# Changes to a helical minibinder for Cu-Zn superoxide dismutase

The starting design was a 63-residue minibinder whose two helices lay across strands and loops of a Hyphomicrobiales Cu-Zn superoxide dismutase. All structures and binding effects described here were computed, not measured.

Target sequence: MVFPNPQRGPSLPFCLIASLCASAAHARQSPPQPTSTPNNARAVFMDRDGKTPGTATQIDTPNGVFISAELSKLPPSVHGFHIHQTGKCDPATGFEPAGGHYHPRGAKHGFAVEGGPHAGDMPNQSVKQGGTLKAEVFNTYVRFTVSDAPLFDQDSSAHVVHATADDYRSQSSGNAGERLACAVIQR

Starting binder: QNERELREEQERELREDFRDFRRQMRNMQRYMQQNGPDEETIEEIMEEMQEMVREILERYLRQ

Folding the sequences together gives this model.
Amino acid sequence: MVFPNPQRGPSLPFCLIASLCASAAHARQSPPQPTSTPNNARAVFMDRDGKTPGTATQIDTPNGVFISAELSKLPPSVHGFHIHQTGKCDPATGFEPAGGHYHPRGAKHGFAVEGGPHAGDMPNQSVKQGGTLKAEVFNTYVRFTVSDAPLFDQDSSAHVVHATADDYRSQSSGNAGERLACAVIQR
Amino acid sequence: QNERELREEQERELREDFRDFRRQMRNMQRYMQQNGPDEETIEEIMEEMQEMVREILERYLRQ
């Protein structure tokens, strides 16, 4: 998202409404459906000490997933913020079971790289002197289900906050450093 | 009748915002690929990005 675009106004695209209408039409033809999954999810962050510094919520739309996160007690710095491929957060191993960045399409890491970004790559998040991270991200590369990049398959996915900034080009993690916090994305 | 027209207007605005958001993402990628990820410029872009996302989400939830 680059704001050298002077044509940017306070308008909103419509693709979400059309997709919902199509889904409703299909639902009338196929009763009963399996358990309807809500379009909302949540994630509770765990830090390396096992404490819970914050939470995130996710809203699925036909155009991608909105992610809102708030964490406290983070070092004032710029932090990498990514979706990792496995919903397993184990602080004792530095959250290694979460795996790498979610990249089901086989893309490379980073917005600055041809062939990137990973589906799980998202903008860095700045934390000011108060130690609070507040993220508002719209990830157009993922969906909850029904996609070539679903967040919920058999293993779910995790949010990870890194110690340092993603440089947007180094493979495979952008040199973002250690994993400070990890949250399993759950319905 | 006026409620239908307002809803249609809001739906058009949502379509335009998602289109604009995708264009902004492509512009950001192109900028970084051509000029490198200059820290100050990228930080400004990311802050405006978050504001755009907040506005879109707020409008989406009101529907």
């Amino acid at each position: 998202m680059v704001f050298p675009n002077p044509q940017r106004g306070p308008s909103l695209p419509f693709c979400l409404i059309a997709s919902l209408c199509a889904s409703a039409a299909h639902a009338r033809q196929s009763p009963p459906q399996p358990t309807s999954t809500p379009n909302n999810a949540r994630a509770v962050f765990m830090d390396r000490d096992g404490k819970t510094p914050g939470t995130a919520t996710q809203i699925d739309t036909p155009n991608g997933v909105f992610i809102s996160a708030e964490l406290s007690k983070l070092p004032p710095s710029v932090h990498g913020f990514h979706i990792h491929q496995t919903g397993k957060c184990d602080p004792a191993t530095g959250f290694e079971p979460a795996g790498g960045h979610y990249h089901p399409r086989g893309a490379k890491h980073g917005f600055a790289v041809e062939g990137g970004p990973h589906a799980g790559d998202m903008p860095n998040q700045s934390v000011k002197q108060g130690g609070t991270l507040k993220a508002e991200v719209f990830n157009t590369y993922v969906r909850f289900t029904v996609s070539d990049a679903p967040l919920f398959d058999q293993d779910s996915s995790a949010h990870v906050v890194h110690a340092t900034a993603d440089d947007y080009r180094s493979q495979s993690s952008g040199n973002a450093g250690e994993r400070l916090a990890c949250a399993v994305i759950q319905r | 009748q006026n409620e239908r027209e307002l809803r249609e207007e809001q739906e058009r605005e949502l379509r335009e915002d998602f289109r604009d958001f995708r264009r902004q993402m492509r512009n950001m990628q192109r900028y970084m690929q051509q000029n490198g990820p200059d820290e100050e410029t990228i930080e400004e872009i990311m802050e405006e990005m978050q504001e755009m996302v907040r506005e879109i989400l707020e409008r989406y939830l009101r529907q």

The binder's Phe18, Phe21, Val53, Ile56 and Leu57 covered a strand surface around target Phe66 and Phe138. Nearer the turn between the helices, binder Met25, Met32, Ile42 and Met46 met loops carrying target Phe111, Pro123 and Tyr168. Each design was made from and compared with the baseline, the best design up to that point.

## E11Y, R15E and D20N

These changes replaced first-helix residues that had no lasting contact with the target. The calculation rated the design level with the start, which remained the baseline. Binder Glu15 formed a hydrogen bond to target Asn63, without evident net benefit.

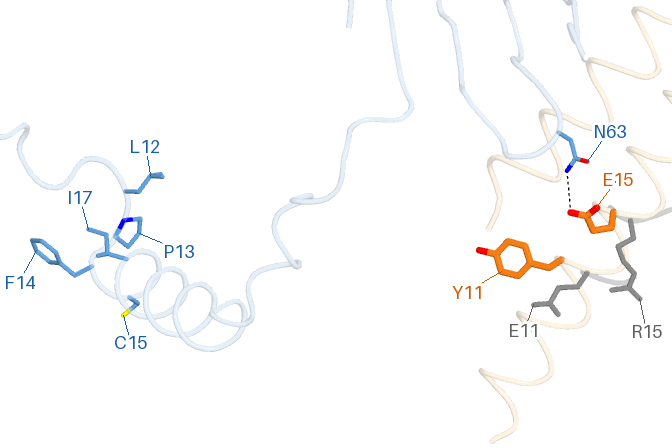
R15E and E11Y with target Phe14, Ile17 and Asn63; old side chains are gray, new ones orange and target residues blue. In every panel, a dashed line is a polar contact in that particular model; a bond that most other predictions lack is treated as absent in the text.

## I45F and M46D

In the binder's second helix, Ile45 had no stable target contact, while Met46 rested against target Pro123 and Tyr168. Replacing them was favored by the calculation, and both changes entered the baseline.

In a shifted pose, binder Phe45 met target Phe111, Pro123 and Tyr168. Binder Asp46 lay against target Pro123 and Asn124, hydrogen-bonding to the latter's backbone and to target Tyr168. The ring probably filled a hydrophobic recess while the carboxylate satisfied polar groups beside it, though their contributions were not separated.

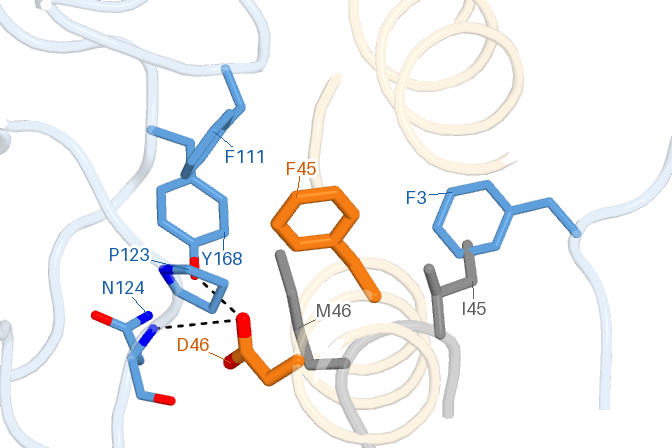
I45F and M46D with target Phe111, Pro123, Asn124 and Tyr168, the old binder overlaid on the new pose.

## E9Y, E44L and D46N

Binder Glu9 had no regular partner, Glu44 touched target Met1 and Phe3, and binder Asp46 bonded to target Asn124 and Tyr168. The calculation disfavored this design. Binder Leu44 still reached target Phe3, and binder Asn46 kept target Pro123 and Tyr168 but lost Asn124. A neutral amide may have been a poorer hydrogen-bond acceptor here than the carboxylate.

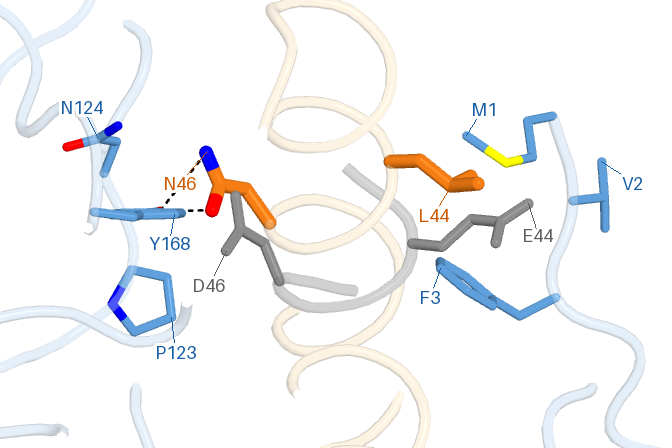
D46N and E44L with target Phe3, Pro123, Asn124 and Tyr168.

## E13R and F45R

Arginine replaced both binder Glu13, which lay outside the interface, and Phe45, which touched target Phe111, Pro123 and Tyr168. The result was strongly disfavored. Neither arginine settled against the target, and binder Asp46 lost target Asn124. A flexible, charged chain likely could not stand in for a ring among these largely nonpolar residues.

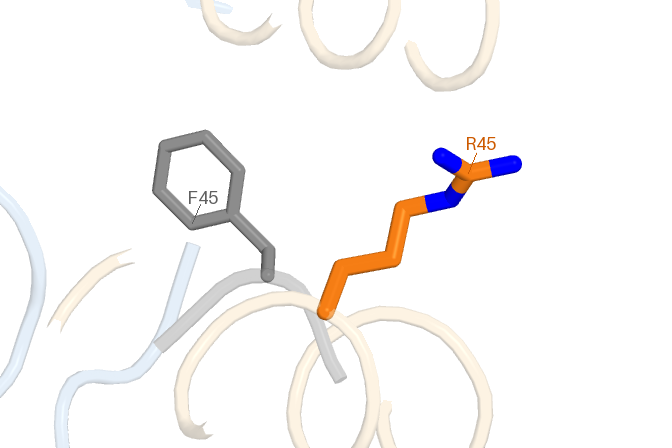
F45R, with the old binder overlaid on the new pose and no target residue near enough to draw.

## R22K and Q33E

Binder Arg22 hydrogen-bonded to target Asn63, and binder Gln33 to the backbone of target Val113. The calculation had no preference, so the baseline stood. Binder Lys22 touched target Thr140, and binder Glu33 lay along target Ala112 to Glu114. Both old bonds disappeared, as did that from binder Asp46 to target Asn124, suggesting that none was indispensable.

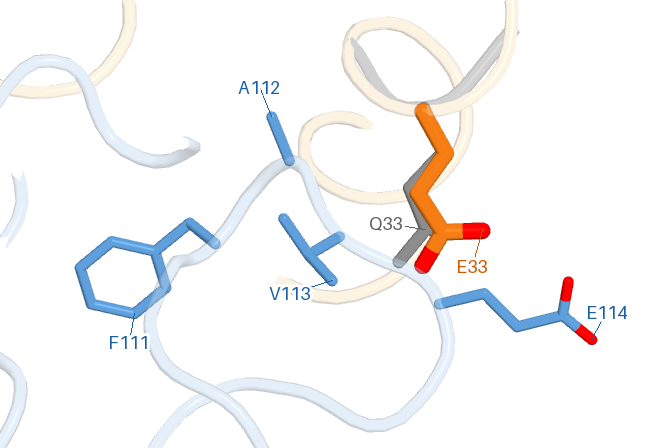
Q33E with target Phe111, Ala112, Val113 and Glu114.

## R22Y and D46Q

This design changed binder Arg22, partner of target Asn63, and binder Asp46, partner of target Pro123, Asn124 and Tyr168. It was disfavored by a wide margin. Binder Tyr22 only grazed target Thr140, and binder Gln46 retained just target Pro123. Binder Phe45 also lost target Phe111 and Pro123, so the longer amide may have upset neighboring packing as well as the hydrogen bonds.

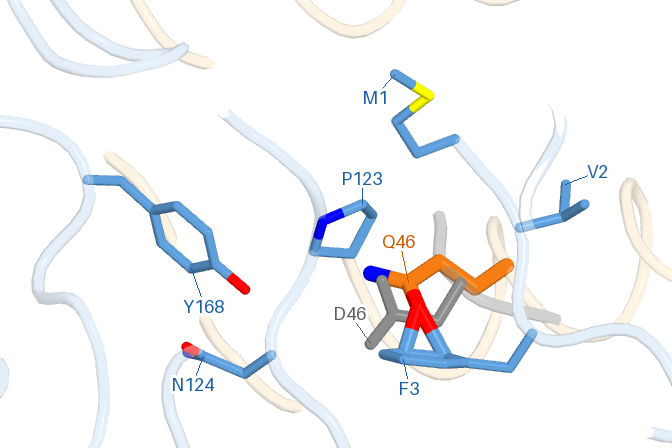
D46Q with target Pro123, Asn124 and Tyr168, the old binder overlaid on the new pose.

## R23K and M32V

Binder Arg23 made no lasting contact, whereas Met32 spanned target Ala112 and Tyr168. The calculation strongly disfavored the pair. Binder Val32 reached only target Ala112, while binder Met25 and Gln33 lost target Phe111 and Val113, respectively. Short, branched valine probably lacked the reach to hold this helix against both loops.

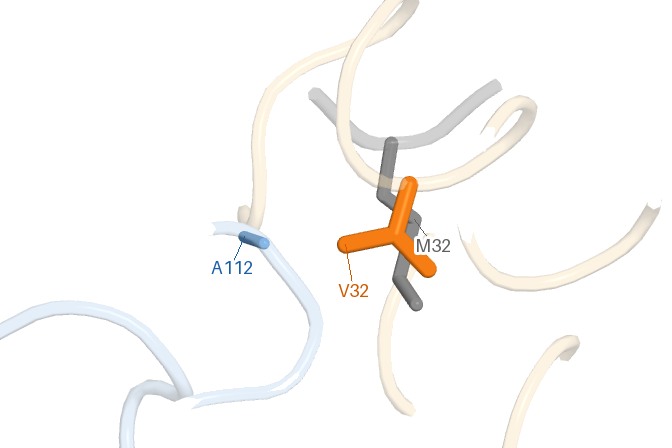
M32V with target Ala112, the old binder overlaid on the new pose.

## F18V, Q50N and I56Y

Binder Phe18 touched target Asn63, Phe66 and Phe138, binder Gln50 bonded to the backbone of target Glu136, and binder Ile56 touched target Phe66. Together, the changes were disfavored.

Binder Tyr56 kept target Phe66, but binder Val18 and Tyr60 lost it. Binder Asn50 switched its hydrogen bonding to target Gln125 and the Asn124 backbone. Thinner cover over the strands may have outweighed these bonds and a new salt bridge between binder Arg62 and target Glu136.

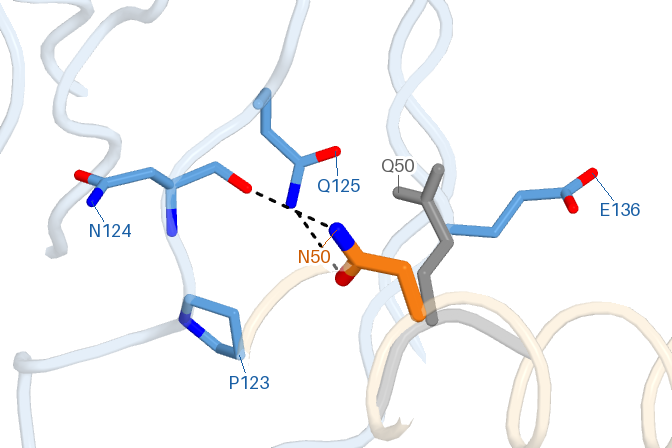
Q50N with target Asn124, Gln125 and Glu136, the old binder overlaid on the new pose.

## D46N and E48I

Binder Asp46, bonded to target Asn124 and Tyr168, was changed along with binder Glu48, which had no regular partner. The calculation disfavored the design. Binder Ile48 found no stable contact, and Asn46 again lost target Asn124. The same result with different accompanying changes strengthened the inference that this site preferred aspartate.

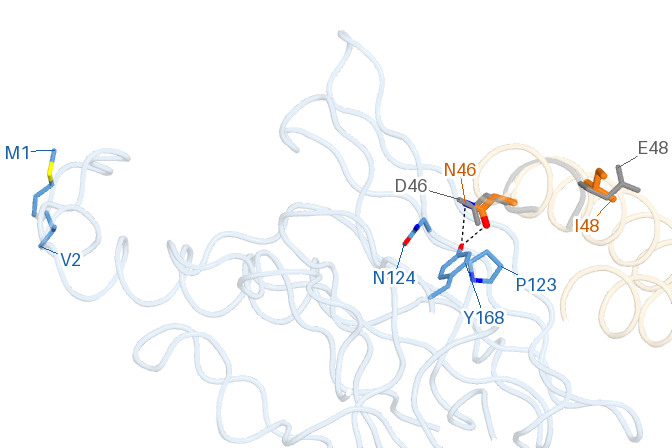
D46N and E48I with target Pro123, Asn124 and Tyr168.

## Q10M, R23Q and F45L

Of the binder residues replaced, only Phe45 had engaged the target, at its Phe111, Pro123 and Tyr168. This combination was disfavored by the calculation. None of the new side chains held a contact, and binder Asp46 lost target Asn124. Hydrophobicity alone seemed insufficient, as leucine lacked the ring's reach and flat face.

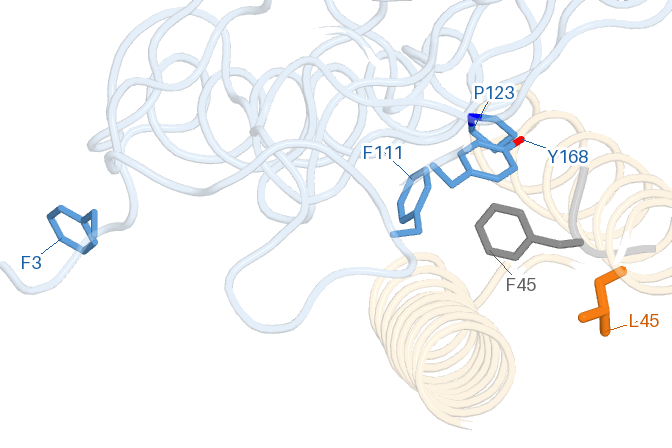
F45L with target Phe111, Pro123 and Tyr168.

## E44V and R62M

Binder Glu44 touched target Met1 and Phe3, while binder Arg62 had no persistent partner. The design was neither favored nor disfavored, and was not kept. Neither new residue engaged the target, suggesting that the contact with its amino terminus mattered little.

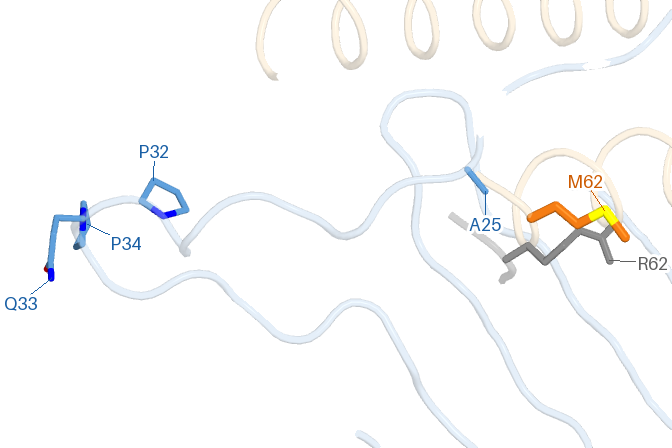
R62M with target Ala25, Pro32, Gln33 and Pro34.

## D17G, V53A and I56L

Binder Asp17 lay outside the interface, Val53 touched target Phe66 and Glu136 to Phe138, and binder Ile56 touched target Phe66. The calculation favored this design, and it became the baseline.

Binder Ala53 kept target Val137 and Phe138, while binder Leu56 reached both target Phe66 and Phe138. Binder Gln50 gained a hydrogen bond to target Gln125, binder Tyr60 met target Ile59, and binder Gly17 had no lasting contact. The smaller alanine and differently branched leucine may have let the helix settle better on the strands, although no change was tested alone.

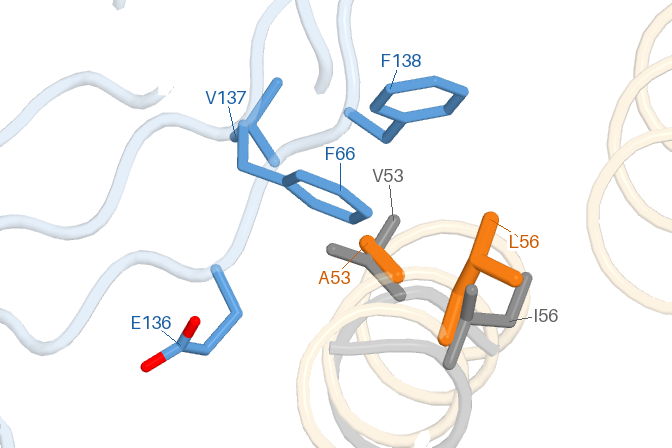
V53A and I56L with target Phe66, Glu136, Val137 and Phe138, the old binder overlaid on the new pose.

## E13L, Q33R and E55Q

Binder Glu13 and Glu55 had no regular partners, while Gln33 lay against target Ala112 and Val113, bonding to the latter's backbone. The outcome was about even, leaving the baseline in place. Binder Arg33 preserved those contacts and added a bond to the backbone of target Gly116, whose value may have been offset by the cost of displacing water.

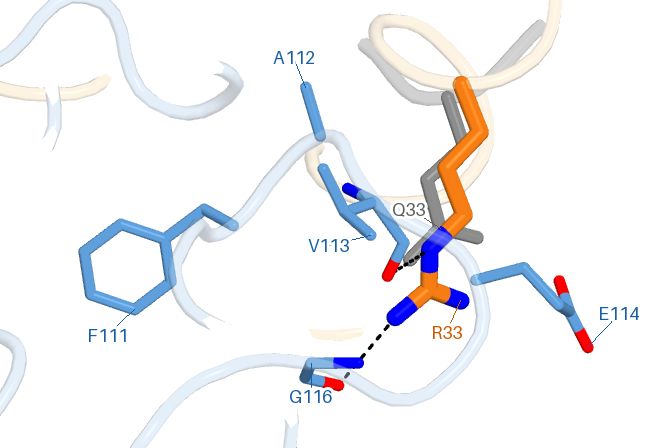
Q33R with target Ala112, Val113 and Gly116.

## E44L and R54T

In this baseline, binder Glu44 no longer held a target contact, and Arg54 leaned on target Glu136. The calculation favored neither version, so the changes were dropped. Binder Thr54 still touched target Glu136, suggesting that the contact needed neither length nor positive charge.

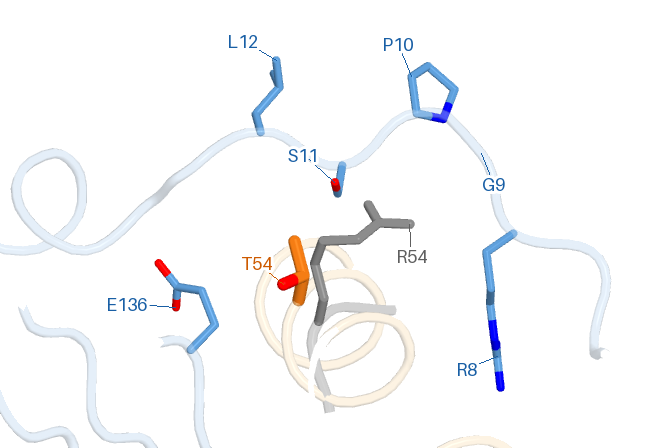
R54T with target Arg8 to Leu12 and Glu136.

## M28S and E55Q

Neither binder Met28 nor Glu55 consistently touched the target in the baseline. Predicted binding was essentially unchanged, and the baseline stayed. The replacements also remained out of steady contact, which probably explained their neutrality.

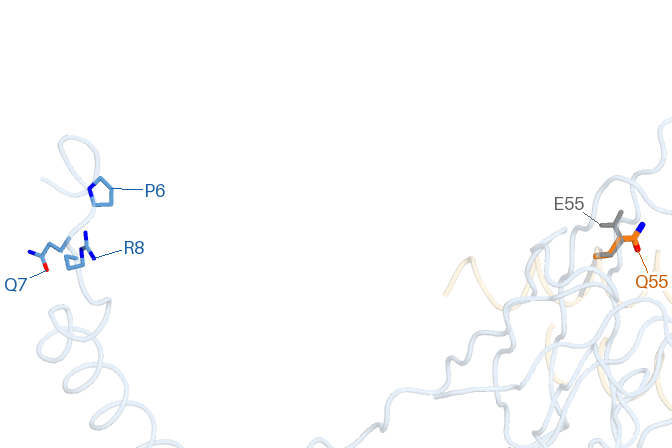
E55Q with target Pro6, Gln7 and Arg8.

## F18Y, T41E and E55Q

Binder Phe18 met target Asn63, Phe66 and Phe138, while binder Thr41 and Glu55 had no stable partners. The design came out level with the baseline and was not adopted. Binder Tyr18 kept target Asn63 and Phe138, binder Gln55 brushed target Gln7, and binder Tyr60 bonded to target Asn39. Tyrosine lost target Phe66 just as valine had, so that loss alone seemed tolerable.

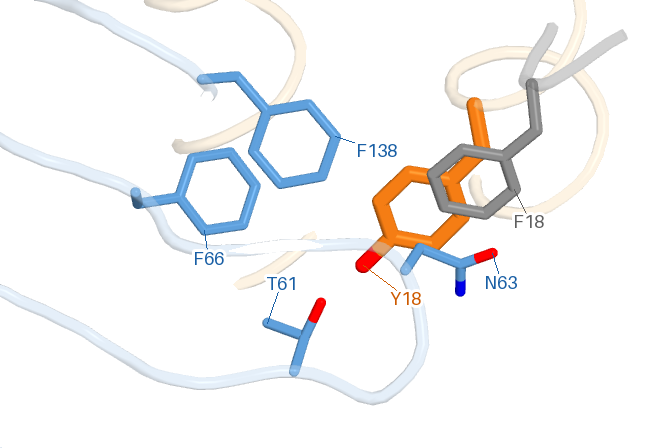
F18Y with target Thr61, Asn63, Phe66 and Phe138.

## The final design: D17G, I45F, M46D, V53A and I56L

The best design carried these five changes. The calculation strongly favored it over the start and predicted its interface with confidence.

Final binder: QNERELREEQERELREGFRDFRRQMRNMQRYMQQNGPDEETIEEFDEEMQEMARELLERYLRQ

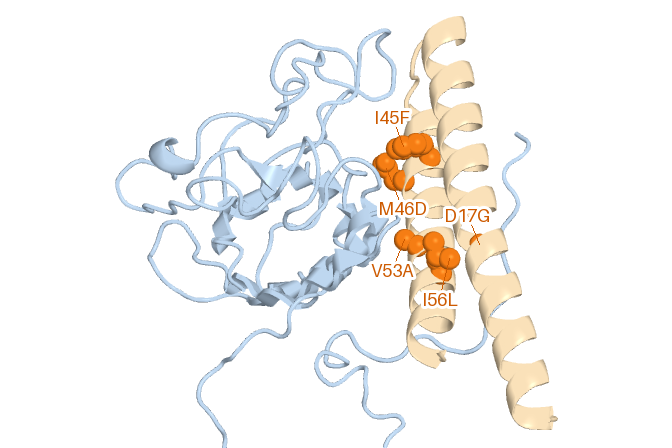
The final complex, with the target pale blue, the binder pale orange and side chains that differ from the start as orange spheres.

## What the predictions favored

Against target Phe111, Pro123, Asn124 and Tyr168, the predictions favored an aromatic ring at binder position 45, a short carboxylate at 46 and a long, flexible hydrophobic chain at 32. Over target Phe66 and Phe138, they favored an aromatic residue at binder position 18 and a small residue at 53 paired with leucine at 56, with binder Gln50 supplying hydrogen bonds nearby. These preferences were inferred from grouped changes.

Extra peripheral hydrogen bonds brought no evident gain, and binder positions 28, 33, 44, 54 and 55 tolerated substitution. The predictions argued against leucine or arginine at binder position 45, amides at 46, valine at 32, and the combination of F18V, Q50N and I56Y.